# Tuning a nanobody against a PRC-barrel protein

The target is a PRC-barrel domain-containing protein from Bacillota.

Target sequence: MLKITDLQSKEVVNVQTGKRLGMLGDVDINLSTGMIESLIISNSGRMLGMFGKDDEMVIPWNQIAKIGTDVILVYVYGQDA

Starting nanobody, numbered sequentially: QVQLVESGGGLVQAGGSLRLSCAASGSTSSILIVGWYRQAPGKERELVAAINYGEGSTYYADSVKGRFTISRDNAKNTVYLQMNSLKPEDTAVYYCAAIDEDDLSSYWGQGTQVTVSS

All structures and effects on binding here are computed rather than measured, reflecting how a prediction model judges the interface.

## The CDR3 and CDR2 loops

Q: The binder's Ile99 rests against target Val13 and Val71, and its Asp103 hydrogen-bonds to target Thr69. What happens with leucine in place of Ile99 and asparagine in place of Asp103?

A: The pair ranks far worse than the starting design, our first baseline. No reliable binding arrangement emerges, and neither change can be blamed alone.

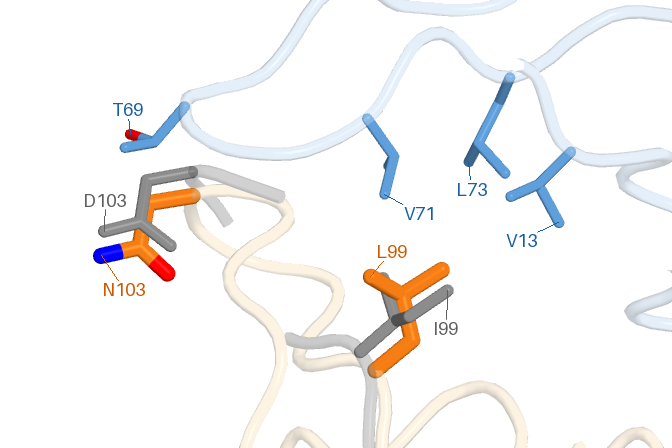
Leucine at 99 and asparagine at 103 near target Val13, Thr69 and Val71, with old side chains gray, new ones orange and target residues blue. Only one of the repeated predictions is pictured each time, with dashes for its possible hydrogen bonds; the text follows the consensus of the predictions, so the two can differ.

Q: Glu101 has a backbone hydrogen bond with target Lys66. How does isoleucine in its place fare?

A: The calculation disfavors it. The binder's placement becomes uncertain, which that backbone contact does not explain.

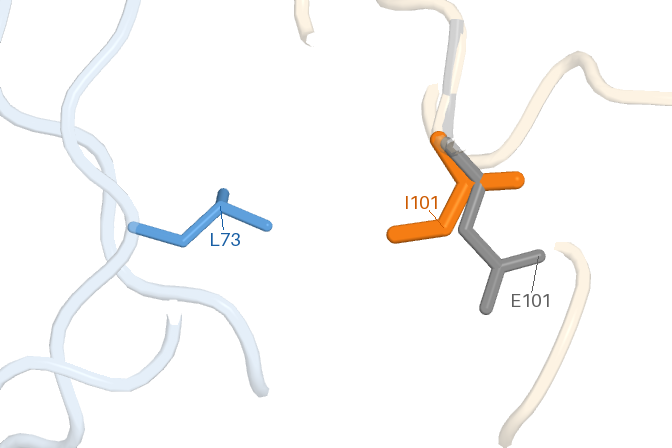
Isoleucine in place of Glu101, near target Leu73.

Q: Asn52 hydrogen-bonds to the target's Val15 backbone. Leu104 nestles among target Lys66, Ile67, Gly68, Val71 and Leu73, pairing its backbone with target Asp70 and Val71. What about tyrosine in place of Asn52 and tryptophan in place of Leu104?

A: This step is computed to be highly unfavorable, and yields no dependable complex. Either ring may be too bulky for its site.

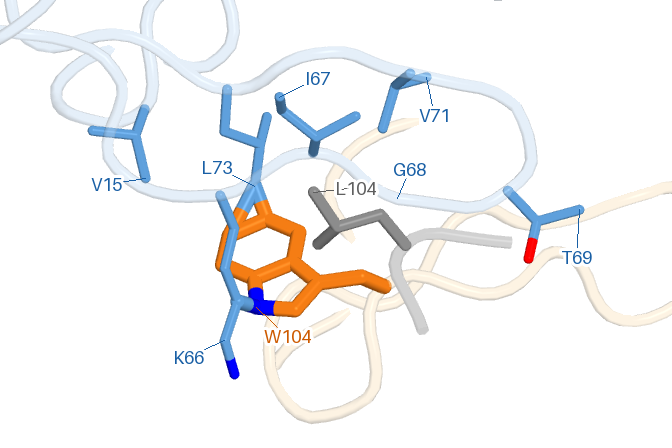
Tryptophan in place of Leu104, among target Lys66, Val71 and Leu73.

Q: And phenylalanine in place of Asn52 alone, at that Val15 contact on the target?

A: It ranks far worse, with no settled binding position. The target loop probably suits a small polar side chain that can bond to its backbone.

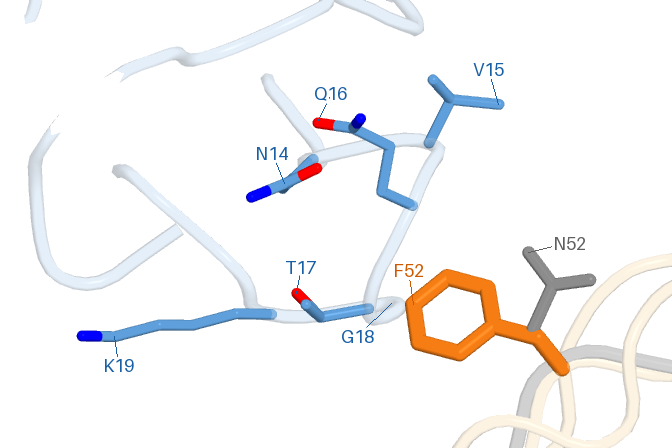
Phenylalanine in place of Asn52, overlaid on the earlier pose beside target Val15 and Gln16.

## CDR1 and its neighbours

Q: Ser30 has no consistent contact with the target. What does arginine in its place do?

A: It is favored by the calculation and joins the baseline. Arg30 makes no lasting contact either, but binder Leu32 now leans on target Leu73, so the effect may be indirect.

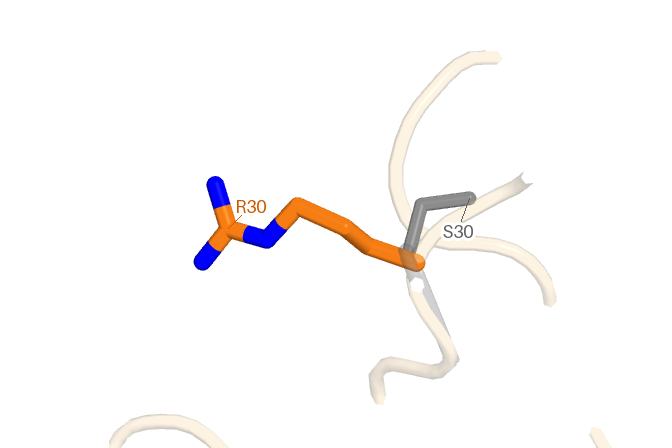
Arginine in place of Ser30, with no target residue close enough to draw.

Q: Ile33 lies against target Gly18, while Ser106 touches target Asp70 and shares a backbone hydrogen bond with it. How do tryptophan in place of Ile33 and phenylalanine in place of Ser106 compare?

A: Together they are expected to reduce affinity sharply. The model cannot place the binder reliably, perhaps because one or both rings crowd the interface.

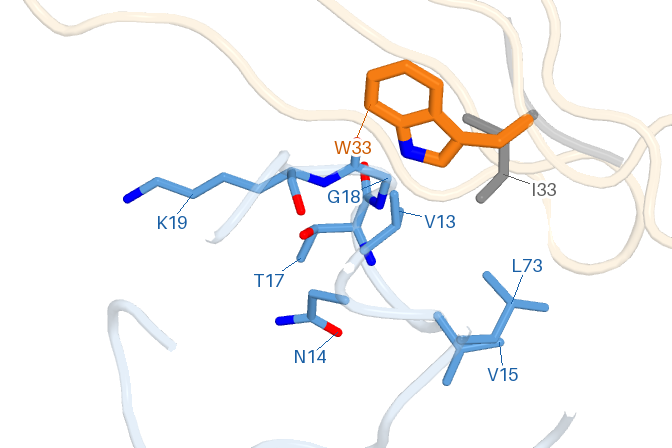
Tryptophan in place of Ile33, overlaid on the earlier pose near target Gly18.

Q: Leu32 meets target Leu73, Asn52 bonds to target Val15, and Ser105 grazes target Thr69 and Asp70. What about methionine in place of all three binder residues?

A: The trio is strongly disfavored, and no trustworthy complex results. Losing the Asn52 amide is a plausible cause, though this step does not isolate it.

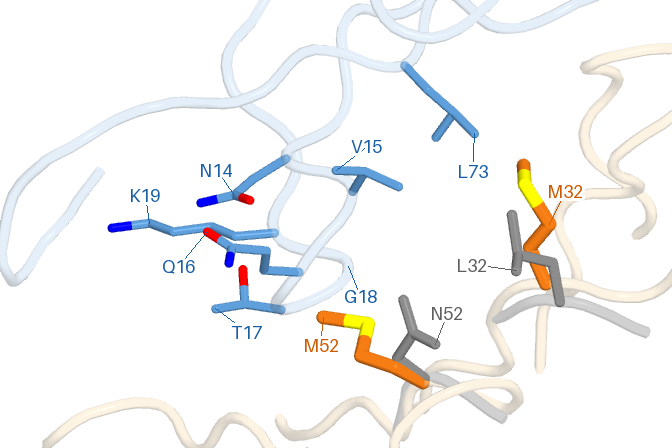
Methionines at 32 and 52, overlaid on the earlier pose near target Val15 and Leu73.

## Polar contacts in CDR2 and CDR3

Q: Ser57 hydrogen-bonds to the target's Gln16 backbone, and Glu101 has its backbone bond with target Lys66. What follows from threonine in place of Ser57 and lysine in place of Glu101?

A: The design ranks better, and both changes carry forward. Lys101 keeps the bond, while Thr57 only brushes target Gln16 and Thr17. Binder Leu47 gains contact with target Arg20, and binder Asn52 with target Gln16, suggesting a snugger fit along that loop.

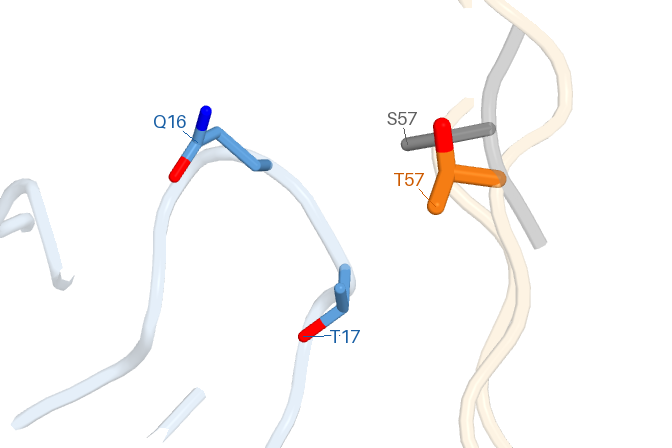
Threonine in place of Ser57, beside target Gln16 and Thr17.

Q: Gly54 has no regular partner, Asp103 bonds to target Thr69, and Ser106 sits against target Asp70. What about tyrosine in place of Gly54, threonine in place of Asp103 and arginine in place of Ser106?

A: This set is expected to enhance affinity and becomes the baseline. Arg106 still holds target Asp70 and adds a salt bridge to target Glu11. Thr103 retains the backbone pairing with target Thr69, and Tyr54 finds no steady partner. The binder's Leu32 packing and Lys101 bond are lost. The new charge pair may outweigh those losses, but its share is untested.

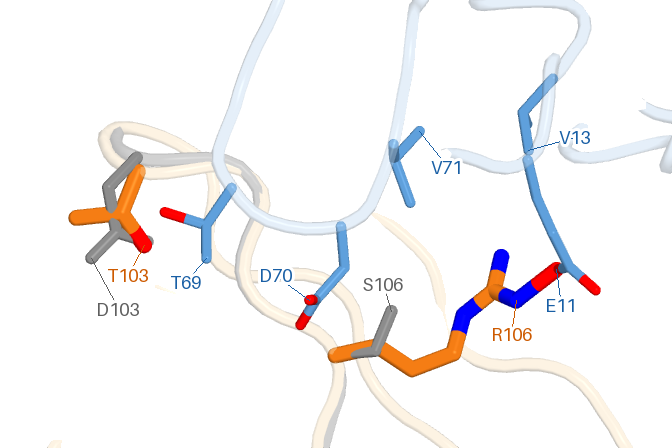
Arginine at 106 and threonine at 103, with target Glu11, Thr69 and Asp70.

## Along the target loop from Val15 to Arg20

Q: Ile51 skims target Thr17, and Tyr59 lies across target Thr17 and Lys19. How do histidine in place of Ile51 and valine in place of Tyr59 fare?

A: They rank far worse. His51 has no stable contact, and Val59 reaches only target Thr17. Binder Leu47 loses target Arg20, and binder Asn52 loses target Gln16. Valine may be too short to stand in for the ring.

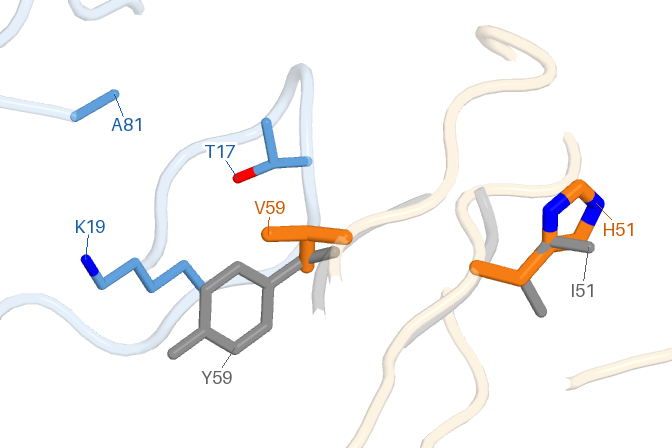
Valine at 59 and histidine at 51, near target Thr17 and Lys19.

Q: Leu32 now only grazes target Leu73, as Glu55 does target Gln16. What comes of valine in place of Leu32 and asparagine in place of Glu55?

A: The result is computed to be unfavorable. Val32 makes no steady contact, and Asn55 remains marginal. Binder Thr57 trades its baseline hydrogen bond to the target's Gln16 backbone for packing against target Thr17, possibly a poor exchange.

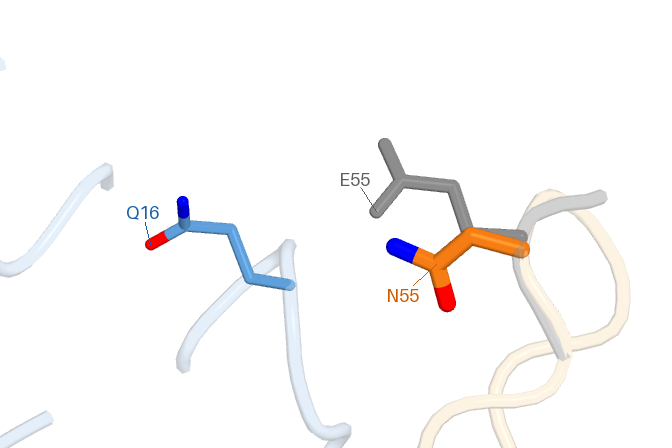
Asparagine in place of Glu55, near target Gln16.

Q: Ala50 sits against target Gly18. What does serine in its place do?

A: The ranking is about level, so alanine stays. Ser50 keeps the contact and hydrogen-bonds to the target backbone at Thr17 and Gly18, but binder Tyr59 loses target Thr17. Gain and loss may cancel.

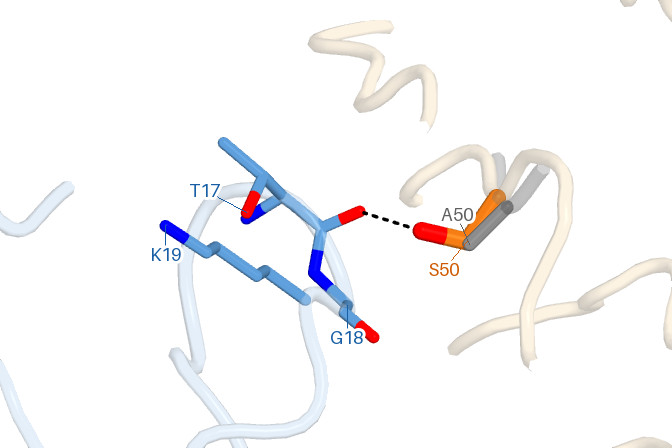
Serine in place of Ala50, beside target Thr17 and Gly18.

Q: What about just leucine in place of Tyr59, which covers target Thr17 and Lys19?

A: The calculation strongly disfavors it and finds no convincing arrangement. Tyrosine's broad ring probably spans these side chains in a way that smaller, branched residues cannot.

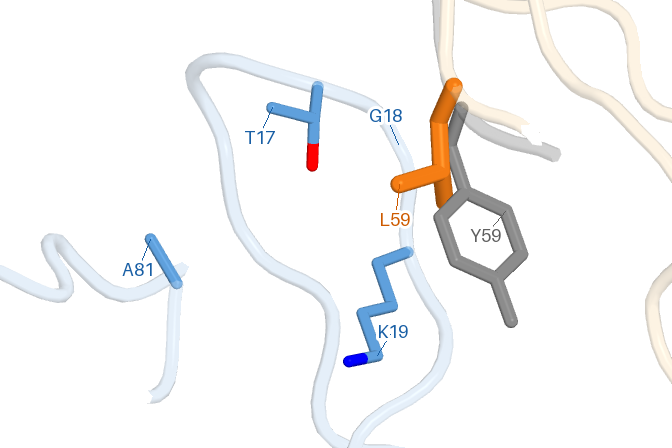
Leucine in place of Tyr59, near target Thr17 and Lys19.

## Across both contact patches

Q: Lys101 lightly touches target Lys66, and Thr103 pairs backbones with target Thr69. What happens with isoleucine in place of Lys101 and aspartate in place of Thr103?

A: Predicted affinity is essentially unchanged, and the baseline stands. Ile101 makes a backbone hydrogen bond with target Lys66, while Asp103 keeps the pairing and adds bonding to target Thr69. Reliance on backbone contacts may explain the tolerance, although Ile101 is disfavored in the starting design, so context seems to matter.

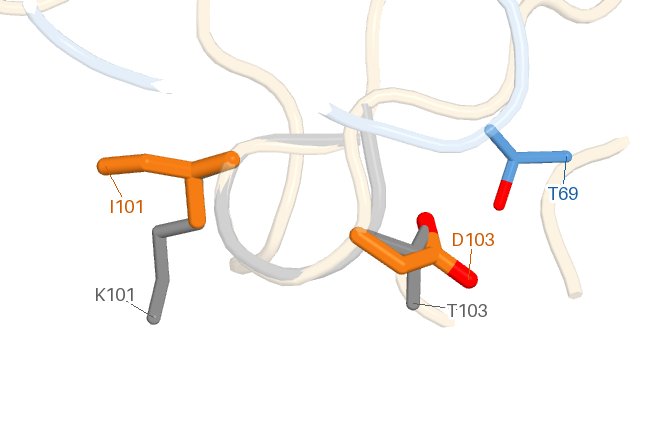
Aspartate at 103 and isoleucine at 101, with target Thr69.

Q: Ile33 meets target Gly18, Asn52 bonds to target Val15 and Gln16, and Leu104 sits among target Lys66, Gly68, Val71 and Leu73. What about phenylalanine in place of Ile33, tyrosine in place of Asn52 and glutamine in place of Leu104?

A: The design ranks worse, and it docks differently. Phe33 touches target Thr17 and Gly18, Tyr52 meets target Val13, Val15 and Leu73, and Gln104 moves to target Lys19 and Arg20. Polar glutamine may be ill suited to leucine's largely hydrophobic site.

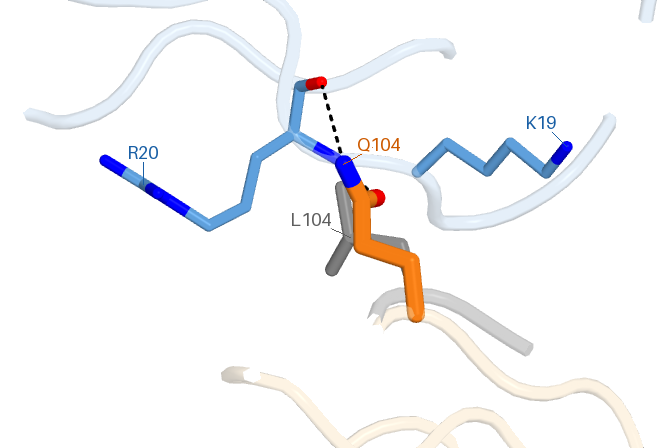
Glutamine in place of Leu104 near target Lys19 and Arg20, with the old binder overlaid on the new pose.

Q: Ala50 touches target Gly18, Tyr59 covers target Thr17 and Lys19, and Lys101 brushes target Lys66. How do leucine in place of Ala50, glutamate in place of Tyr59 and arginine in place of Lys101 compare?

A: A large drop in affinity is expected. No reliable complex is available to inspect, but losing the ring at 59 or crowding at 50 could contribute.

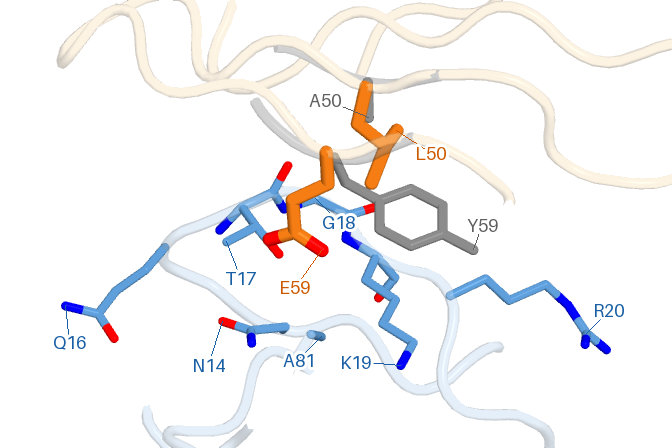
Glutamate at 59 and leucine at 50, overlaid on the earlier pose near target Thr17, Gly18 and Lys19.

Q: Ile51 grazes target Thr17, Thr57 bonds to target Gln16, and Tyr59 rests on target Thr17 and Lys19. What about aspartate in place of Ile51, proline in place of Thr57 and leucine in place of Tyr59?

A: The combination is computed to be very unfavorable, leaving the binder's position unresolved. Leu59 alone is similarly costly, so the other changes cannot be judged.

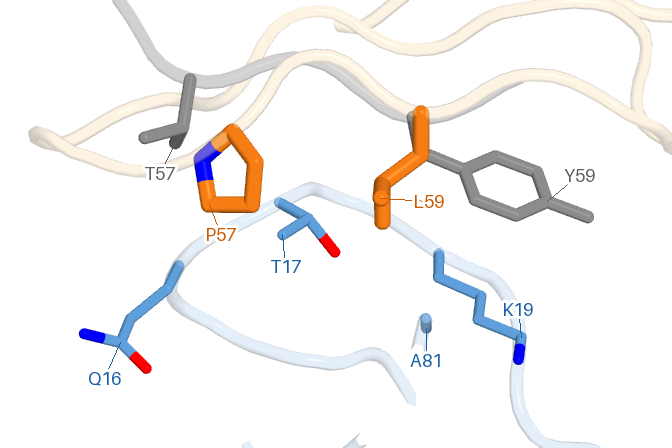
Leucine at 59 and proline at 57, overlaid on the earlier pose near target Gln16, Thr17 and Lys19.

## The whole interface

The best design carries Arg30, Tyr54, Thr57, Lys101, Thr103 and Arg106. It ranks far better than the start, and its interface is predicted with moderate confidence.

Final sequence: QVQLVESGGGLVQAGGSLRLSCAASGSTSRILIVGWYRQAPGKERELVAAINYYEGTTYYADSVKGRFTISRDNAKNTVYLQMNSLKPEDTAVYYCAAIDKDTLSRYWGQGTQVTVSS

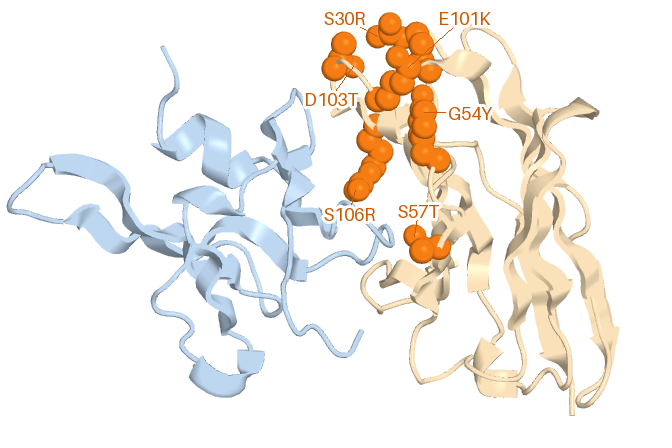
The final complex, with the target pale blue, the binder pale orange and side chains that differ from the start as orange spheres.

The predictions favor a binder that holds two patches. Against the target loop from Val15 to Arg20, they prefer a small hydrogen-bonding residue at binder position 52 and a tyrosine ring at 59. Aliphatic Ile33 and Leu47 support these, along with a small alanine or serine at 50.

At the target's hydrophobic patch around Val13, Val71 and Leu73, they favor binder Ile99 and Leu104, with the backbone at 103 and 104 pairing along target Thr69 to Val71. Arginine at 106, reaching target Glu11, belongs to a favored combination, and arginine at 30 is favored without direct contact.

The calculations argue against bulky replacements for Asn52 and against smaller aliphatic residues at 59. Large rings at 33, 104 or 106, and glutamine at 104, also look risky, though that evidence comes only from combined changes.